A binder for the bacterial sporulation protein YabP faces a mixed chemical problem. The site considered here is built from strands and their adjoining loops, where greasy side chains lie among charged ones and backbone groups are open to hydrogen bonding. Covering such a surface displaces water, which is favorable over nonpolar atoms but costly for any polar group left without a partner.

The target sequence: MEERTTQKNHKLVVNNRKTSLVTGVIDVLSFDLNEILLETQQGMMRVKGTDLHVNRLSLEKGEVDLSGNIDSVSYSEVHTGAKQGENLFSKLFR

The starting design, an 88-residue helical minibinder: SPILMAVLDDYLNHGLSRQAQKLKKYLTKKIKRAVIRAVKKHPGDVDKVVEIAMDAVKEKVPEKDHAAMQNVLYLLVLEVQKAMKAMQ

Structure prediction before any mutation:
């Protein structure tokens, strides 16, 4: 606890393949009905399924609740060059 | 706020997935202004802002598209919040 000053735990809970709670979420990259892509403390997390949608979202707490029909969850490493490097505000005022 | 309006317009023109493009027509100027007001009134409460925005559009949006619209609104609200923080 004392030496882990900025660490956030990543947890994935899936209930009945219908709902999910995800913690340690850094950013949301896409929310489609068939694919949700999240950046987490443990890398990129991809949820595939049908009727996928967000029920609750707090990036301050690093939490996402989602629901739908969950087919699979997979992880990959974050590629520095693949992430959007700027918010839209910065692009509009450069 | 013309700056925040430009942020929303840019996202809607460039950030929507293919399956969400058809929903752009429901995000009128009136709705975009309502989102911005709601973000300012409920800073940090993404869920509340999305609820307000969804209530404003759901009568116009076919029921089959409500889940997709909710996903779009979550992403829009996040973009507005990011822009507001960058302006501080």
């Amino acid at each position: 606890m004392e030496e882990r000053t900025t660490q956030k735990n990543h947890k994935l809970v899936v209930n009945n393949r219908k709902t999910s709670l995800v913690t340690g979420v850094i950013d949301v990259l896409s929310f489609d009905l068939n694919e949700i892509l999240l950046e987490t403390q443990q890398g990129m997390m991809r949820v595939k399924g049908t009727d996928l949608h967000v029920n609750r979202l707090s990036l301050e707490k690093g939490e996402v609740d989602l629901s739908g029909n969950i087919d699979s969850v997979s992880y990959s490493e974050v590629h520095t060059g693949a992430k959007q490097g700027e918010n839209l505000f910065s692009k509009l005022f450069r | 706020s013309p700056i925040l309006m430009a942020v929303l317009d840019d996202y809607l023109n460039h950030g929507l997935s293919r399956q969400a493009q058809k929903l752009k027509k429901y995000l009128t100027k009136k709705i975009k202004r309502a989102v911005i007001r709601a973000v300012k009134k409920h800073p940090g409460d993404v869920d509340k802002v999305v609820e307000i925005a969804m209530d404003a559009v759901k009568e116009k949006v076919p029921e089959k598209d409500h889940a997709a619209m909710q996903n779009v609104l979550y992403l829009l609200v996040l973009e507005v919040q990011k822009a507001m923080k960058a302006m501080q």

All structures and binding outcomes here came from computed models of the complex and assessments of their interfaces, not from measurements.

In the starting model, the binder's fifth helix ran along the target's strands, with further contacts from helix 4, helix 2 and the loop before it. Each mutant was compared with its parent, the best design up to that point.

The first mutation was A to D at position 86, near the end of helix 5, where alanine had no lasting contact with the target. It was predicted to impair binding severely, and the binder could no longer be placed reliably. A negative charge is often unfavorable at a helix's C-terminal end, but the contacts did not explain so large an effect.

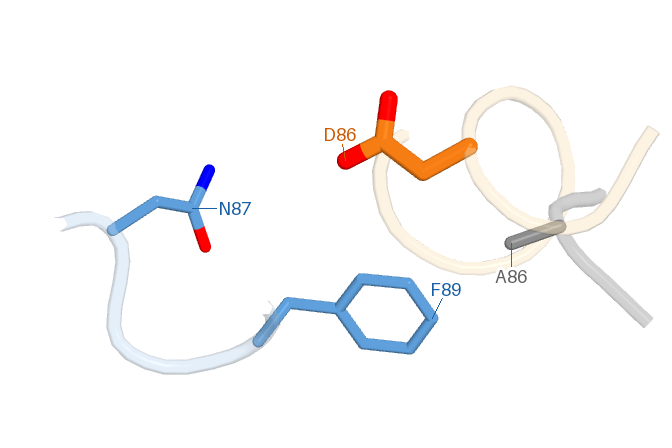
A to D at binder position 86, with the old side chain in gray, the new one in orange, and target N87 and F89 in blue. Throughout, dashed lines are the polar contacts of just the one model drawn; only those that persist from model to model count as bonds in the text.

The next mutant combined I to V at position 3 with D to L at position 47. I3, in helix 1, made no steady contact, while D47, in helix 4, lay against target R56 and hydrogen-bonded to the backbone of L57. Predicted binding fell sharply, leaving no trustworthy model of the complex. Leucine's side chain cannot make that hydrogen bond, which is a plausible cause, although the two mutations were not separated.

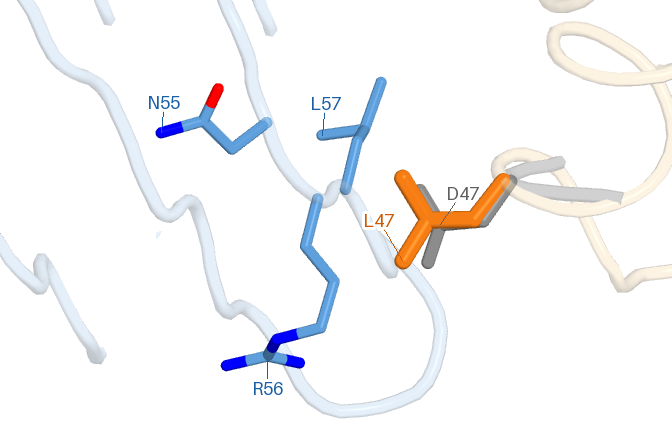
D to L at position 47, overlaid on the parent's pose beside target N55, R56 and L57.

Y to R at position 74 replaced a helix 5 tyrosine that rested on target F31, V54 and L57 and hydrogen-bonded to the backbone of N55. This was predicted to impair binding greatly. No dependable arrangement emerged, probably because a flexible, charged arginine is a poor substitute for an aromatic ring on a hydrophobic patch.

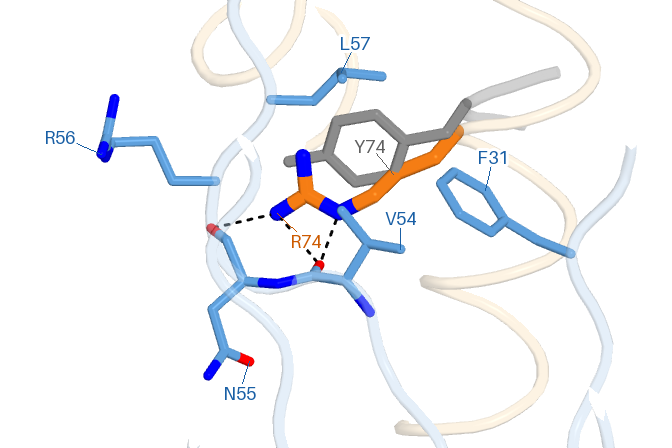
Y to R at position 74, with target F31, V54, N55 and L57.

One helical turn along, L to G at position 78 removed a side chain that touched target V28, L57 and L59. Modelled binding weakened. Glycine kept none of those contacts, so the likely cost was lost hydrophobic burial, perhaps along with a less stable helix.

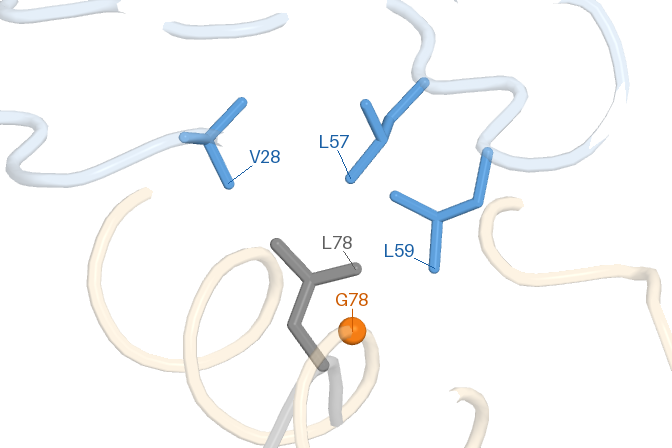
L to G at position 78, with target V28, L57 and L59.

S to R at position 17 changed a loop serine that hydrogen-bonded to target D32. The mutation was predicted to impair binding heavily, and the binder's placement became uncertain. Arginine might have paired with the aspartate, but opposite charges help only when the geometry suits them, and here it may not have.

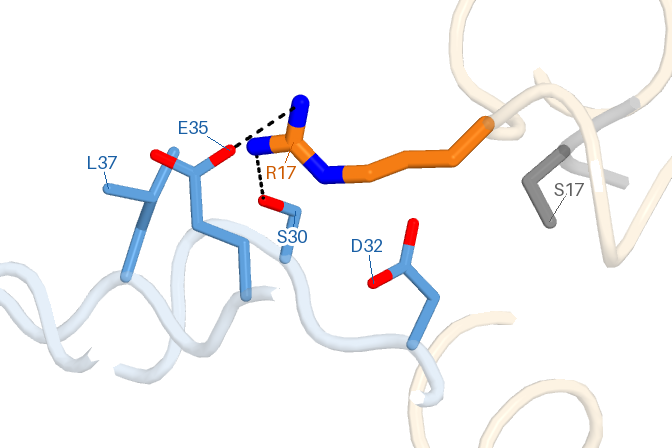
S to R at position 17, with target S30, D32, E35 and L37.

S to Y at position 17 replaced the same partner of target D32 with an aromatic residue. Predicted binding was essentially unchanged, so serine stayed. The tyrosine lay across target S30, F31 and D32 and hydrogen-bonded to the backbone of L29 and F31. These gains may merely have offset the lost bond to D32. They also suggested that bulk alone had not been arginine's problem.

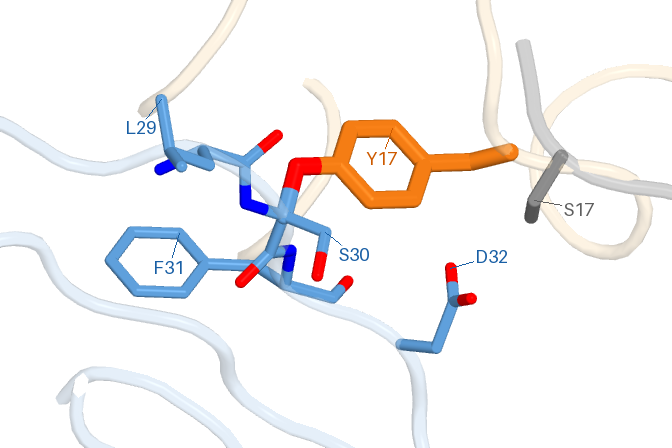
S to Y at position 17, with the parent overlaid on the mutant's pose beside target L29, S30, F31 and D32.

Two helix 5 mutations came together next, N to S at position 71 and L to F at position 75. N71 touched target F31 and H53 and hydrogen-bonded to the backbone of L52 and V54, while L75 also leaned on F31. The pair was predicted to impair binding drastically, and no convincing complex formed in the model. Serine may have been too short for the backbone bonds, or phenylalanine too bulky beside F31.

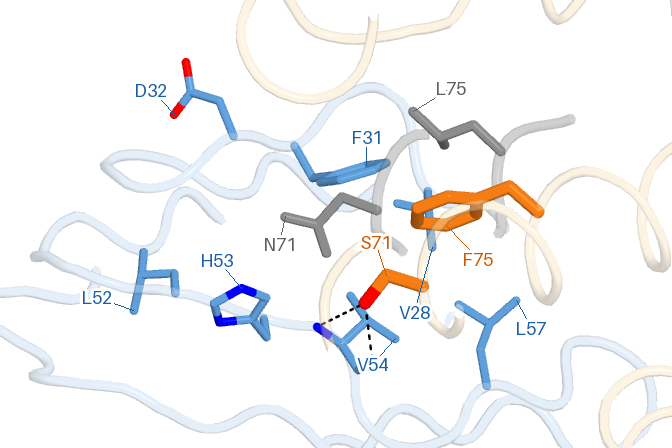
N to S at position 71 and L to F at position 75, with target residues including F31, L52, H53 and V54.

N to K at position 71 altered that asparagine alone, with its bonds to target L52 and V54. Computed binding dropped steeply, and the binder found no reliable position. An amide can both donate and accept hydrogen bonds, which suits exposed backbone. Lysine only donates, and would probably have brought a charge into a tight space.

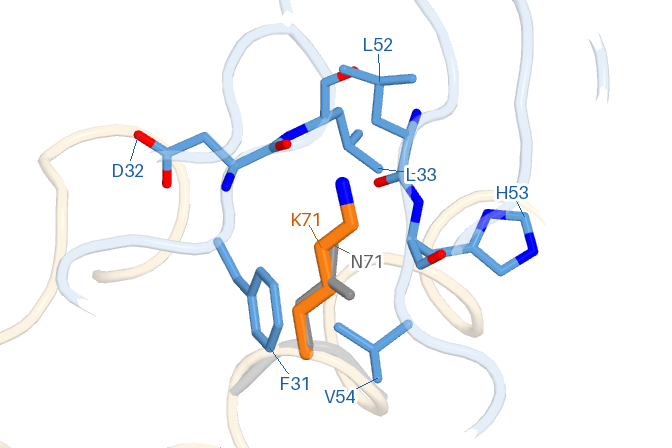
N to K at position 71, overlaid on the parent's pose near target F31, L52, H53 and V54.

Another mutant paired V to E at position 46 with A to K at position 86. V46, in helix 4, only grazed target L57, and A86 had no steady partner. Together they were predicted to improve binding greatly, and both were carried into the new parent. E46 settled against L57 and hydrogen-bonded to the backbone of target L59, while K86 made no lasting contact. The new bond offered the visible explanation, but a contribution from lysine could not be excluded.

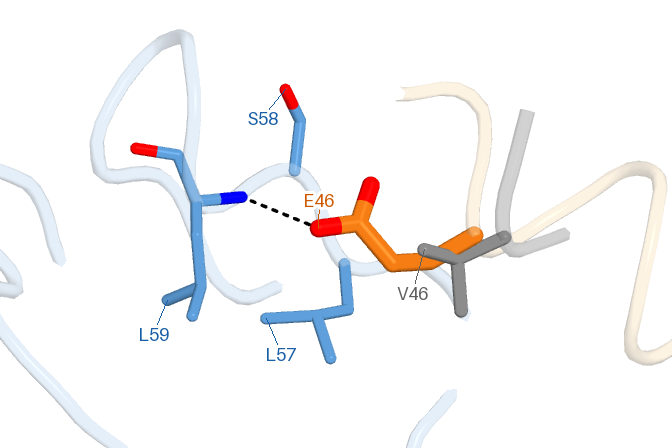
V to E at position 46, with target L57, S58 and L59.

On this parent, N to L at position 71 was combined with L to V at position 78. The asparagine had bonded to the target's backbone, and the leucine had covered target V28, L57 and L59. The prediction was for much poorer binding, with no well-defined complex. Leucine is close to asparagine in size but lacks its polar groups, and valine has less reach than leucine, so either mutation could have contributed.

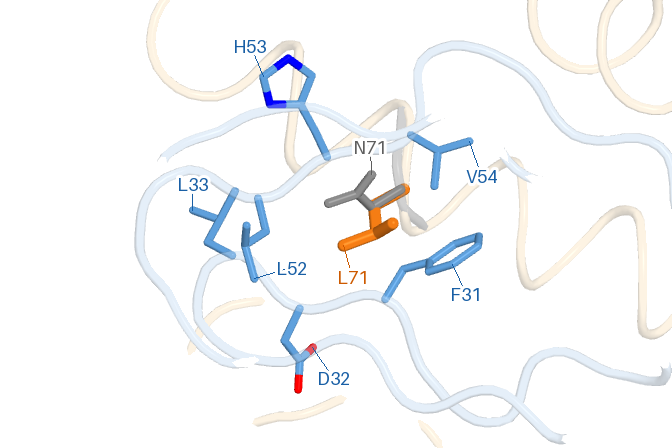
N to L at position 71, overlaid on the parent's pose near target F31, L52, H53 and V54.

D to A at position 47 trimmed the side chain that met target R56 and the backbone of L57. This alone was predicted to impair binding severely. Alanine made no stable contact, and binder L75 lost a contact it had in this parent with target S30. The missing backbone bond and packing against R56 seemed the likeliest causes.

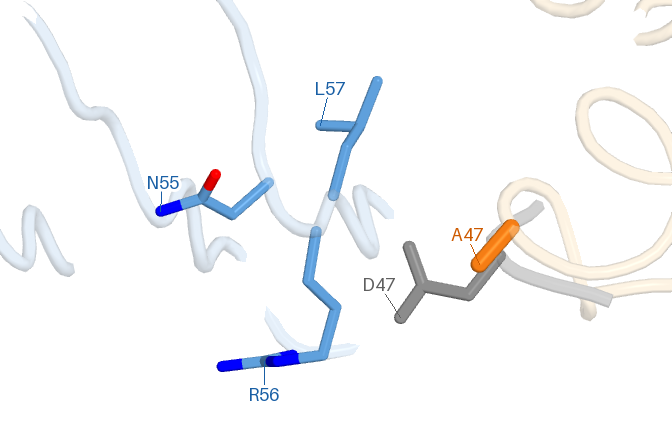
D to A at position 47, with target N55, R56 and L57.

Next door, E to L at position 46 replaced the glutamate that touched target L57 and bonded to the backbone of L59. Predicted binding declined. Leucine still touched L57 but made no hydrogen bond, and binder L75 and L78 lost contact with target S30 and L57, respectively. Since K86 was unchanged, this supported a role for the glutamate itself.

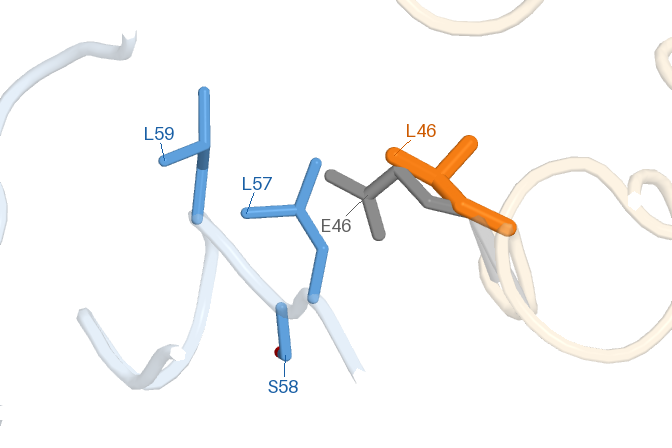
E to L at position 46, with target L57, S58 and L59.

Q to I at position 19 changed a helix 2 glutamine that had contacted target L33 in the starting design and now hydrogen-bonded to N34. A large loss of binding was predicted. Isoleucine only brushed N34, and a new salt bridge between binder D47 and target R56 did not compensate. This target loop appeared to need a polar partner with enough reach.

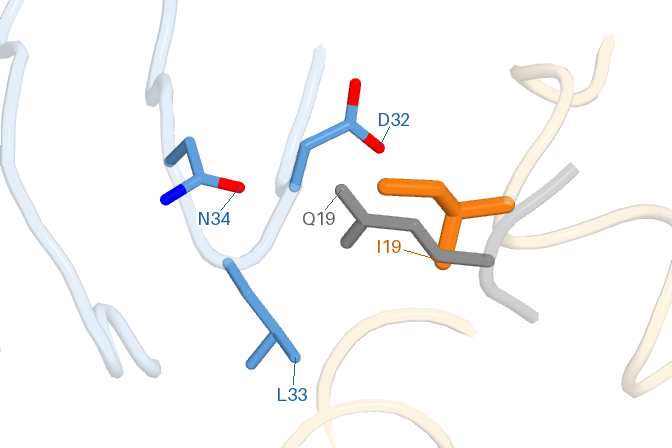
Q to I at position 19, with target D32, L33 and N34.

D to N at position 47 put an amide in place of the carboxylate facing target R56 and L57. It was predicted to leave binding about the same, and aspartate was retained. Asparagine preserved both the packing and the backbone bond, suggesting that these mattered more than charge. The contact between binder L75 and target S30 vanished here too, so its loss probably did not explain the alanine result.

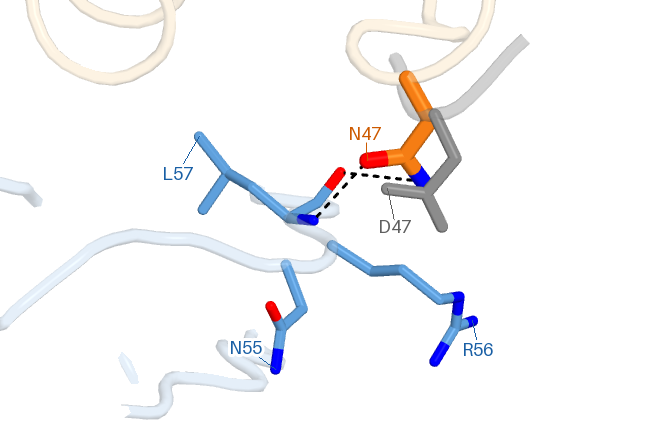
D to N at position 47, with target N55, R56 and L57.

L to M at position 75 exchanged the leucine lying on target S30 and F31 for an unbranched side chain. The mutation was predicted to improve binding and became part of the parent. Methionine touched the same two residues, so the contacts did not explain the gain, though its flexibility may have allowed a closer fit.

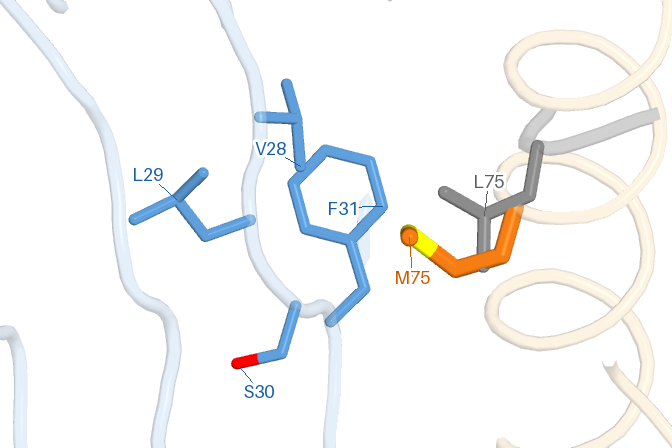
L to M at position 75, with target V28, L29, S30 and F31.

A to H at position 67 enlarged a helix 5 residue that sat against target H53. Modelled binding improved, and the mutation was kept. Histidine maintained that packing and added hydrogen bonds to target D51 and H53, likely benefiting from polar partners that a methyl group could not use.

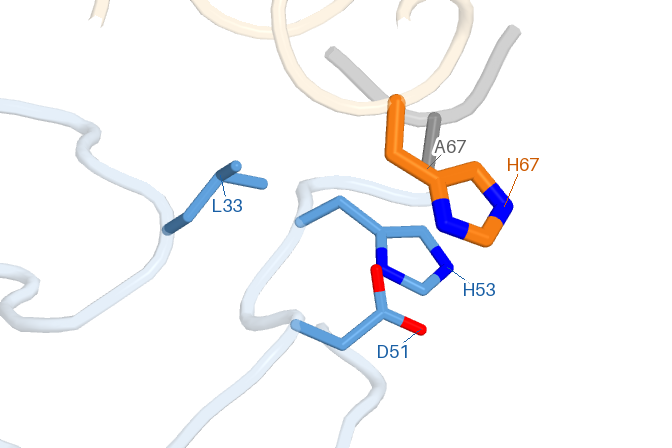
A to H at position 67, with target L33, D51 and H53.

That mutant was the best design overall. It carried E46, H67, M75 and K86, had a confidently modelled interface, and was predicted to bind far better than the start.

Its sequence: SPILMAVLDDYLNHGLSRQAQKLKKYLTKKIKRAVIRAVKKHPGDEDKVVEIAMDAVKEKVPEKDHHAMQNVLYMLVLEVQKAMKKMQ

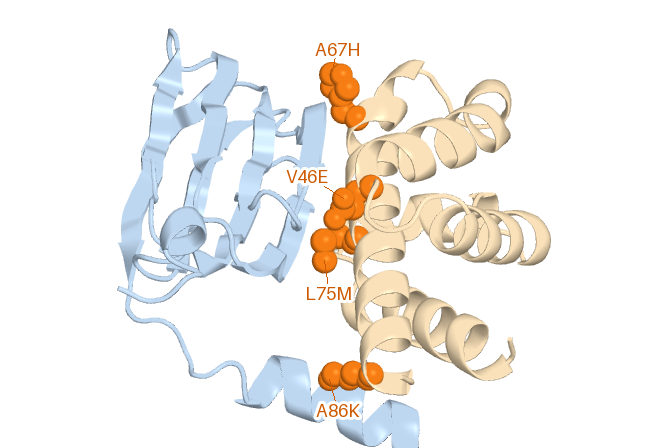
The final complex, with the target in pale blue, the binder in pale orange, and side chains that differ from the start as orange spheres.

For this target, the predictions favored polar binder side chains that hydrogen-bond to exposed backbone: asparagine at 71 for target L52 and V54, aspartate or asparagine at 47 for L57, and glutamate at 46 for L59. Beside these, they favored hydrophobic cover from binder Y74, M75 and L78 over target V28, F31, V54, L57 and L59. Around the edge, they preferred hydrogen-bonding partners, with glutamine at 19 for target N34, histidine at 67 for D51 and H53, and serine or tyrosine at 17 beside D32.

The predictions argued against nonpolar replacements at binder positions 19, 46 and 47, long positive side chains at 17, 71 and 74, glycine at 78, and aspartate at 86.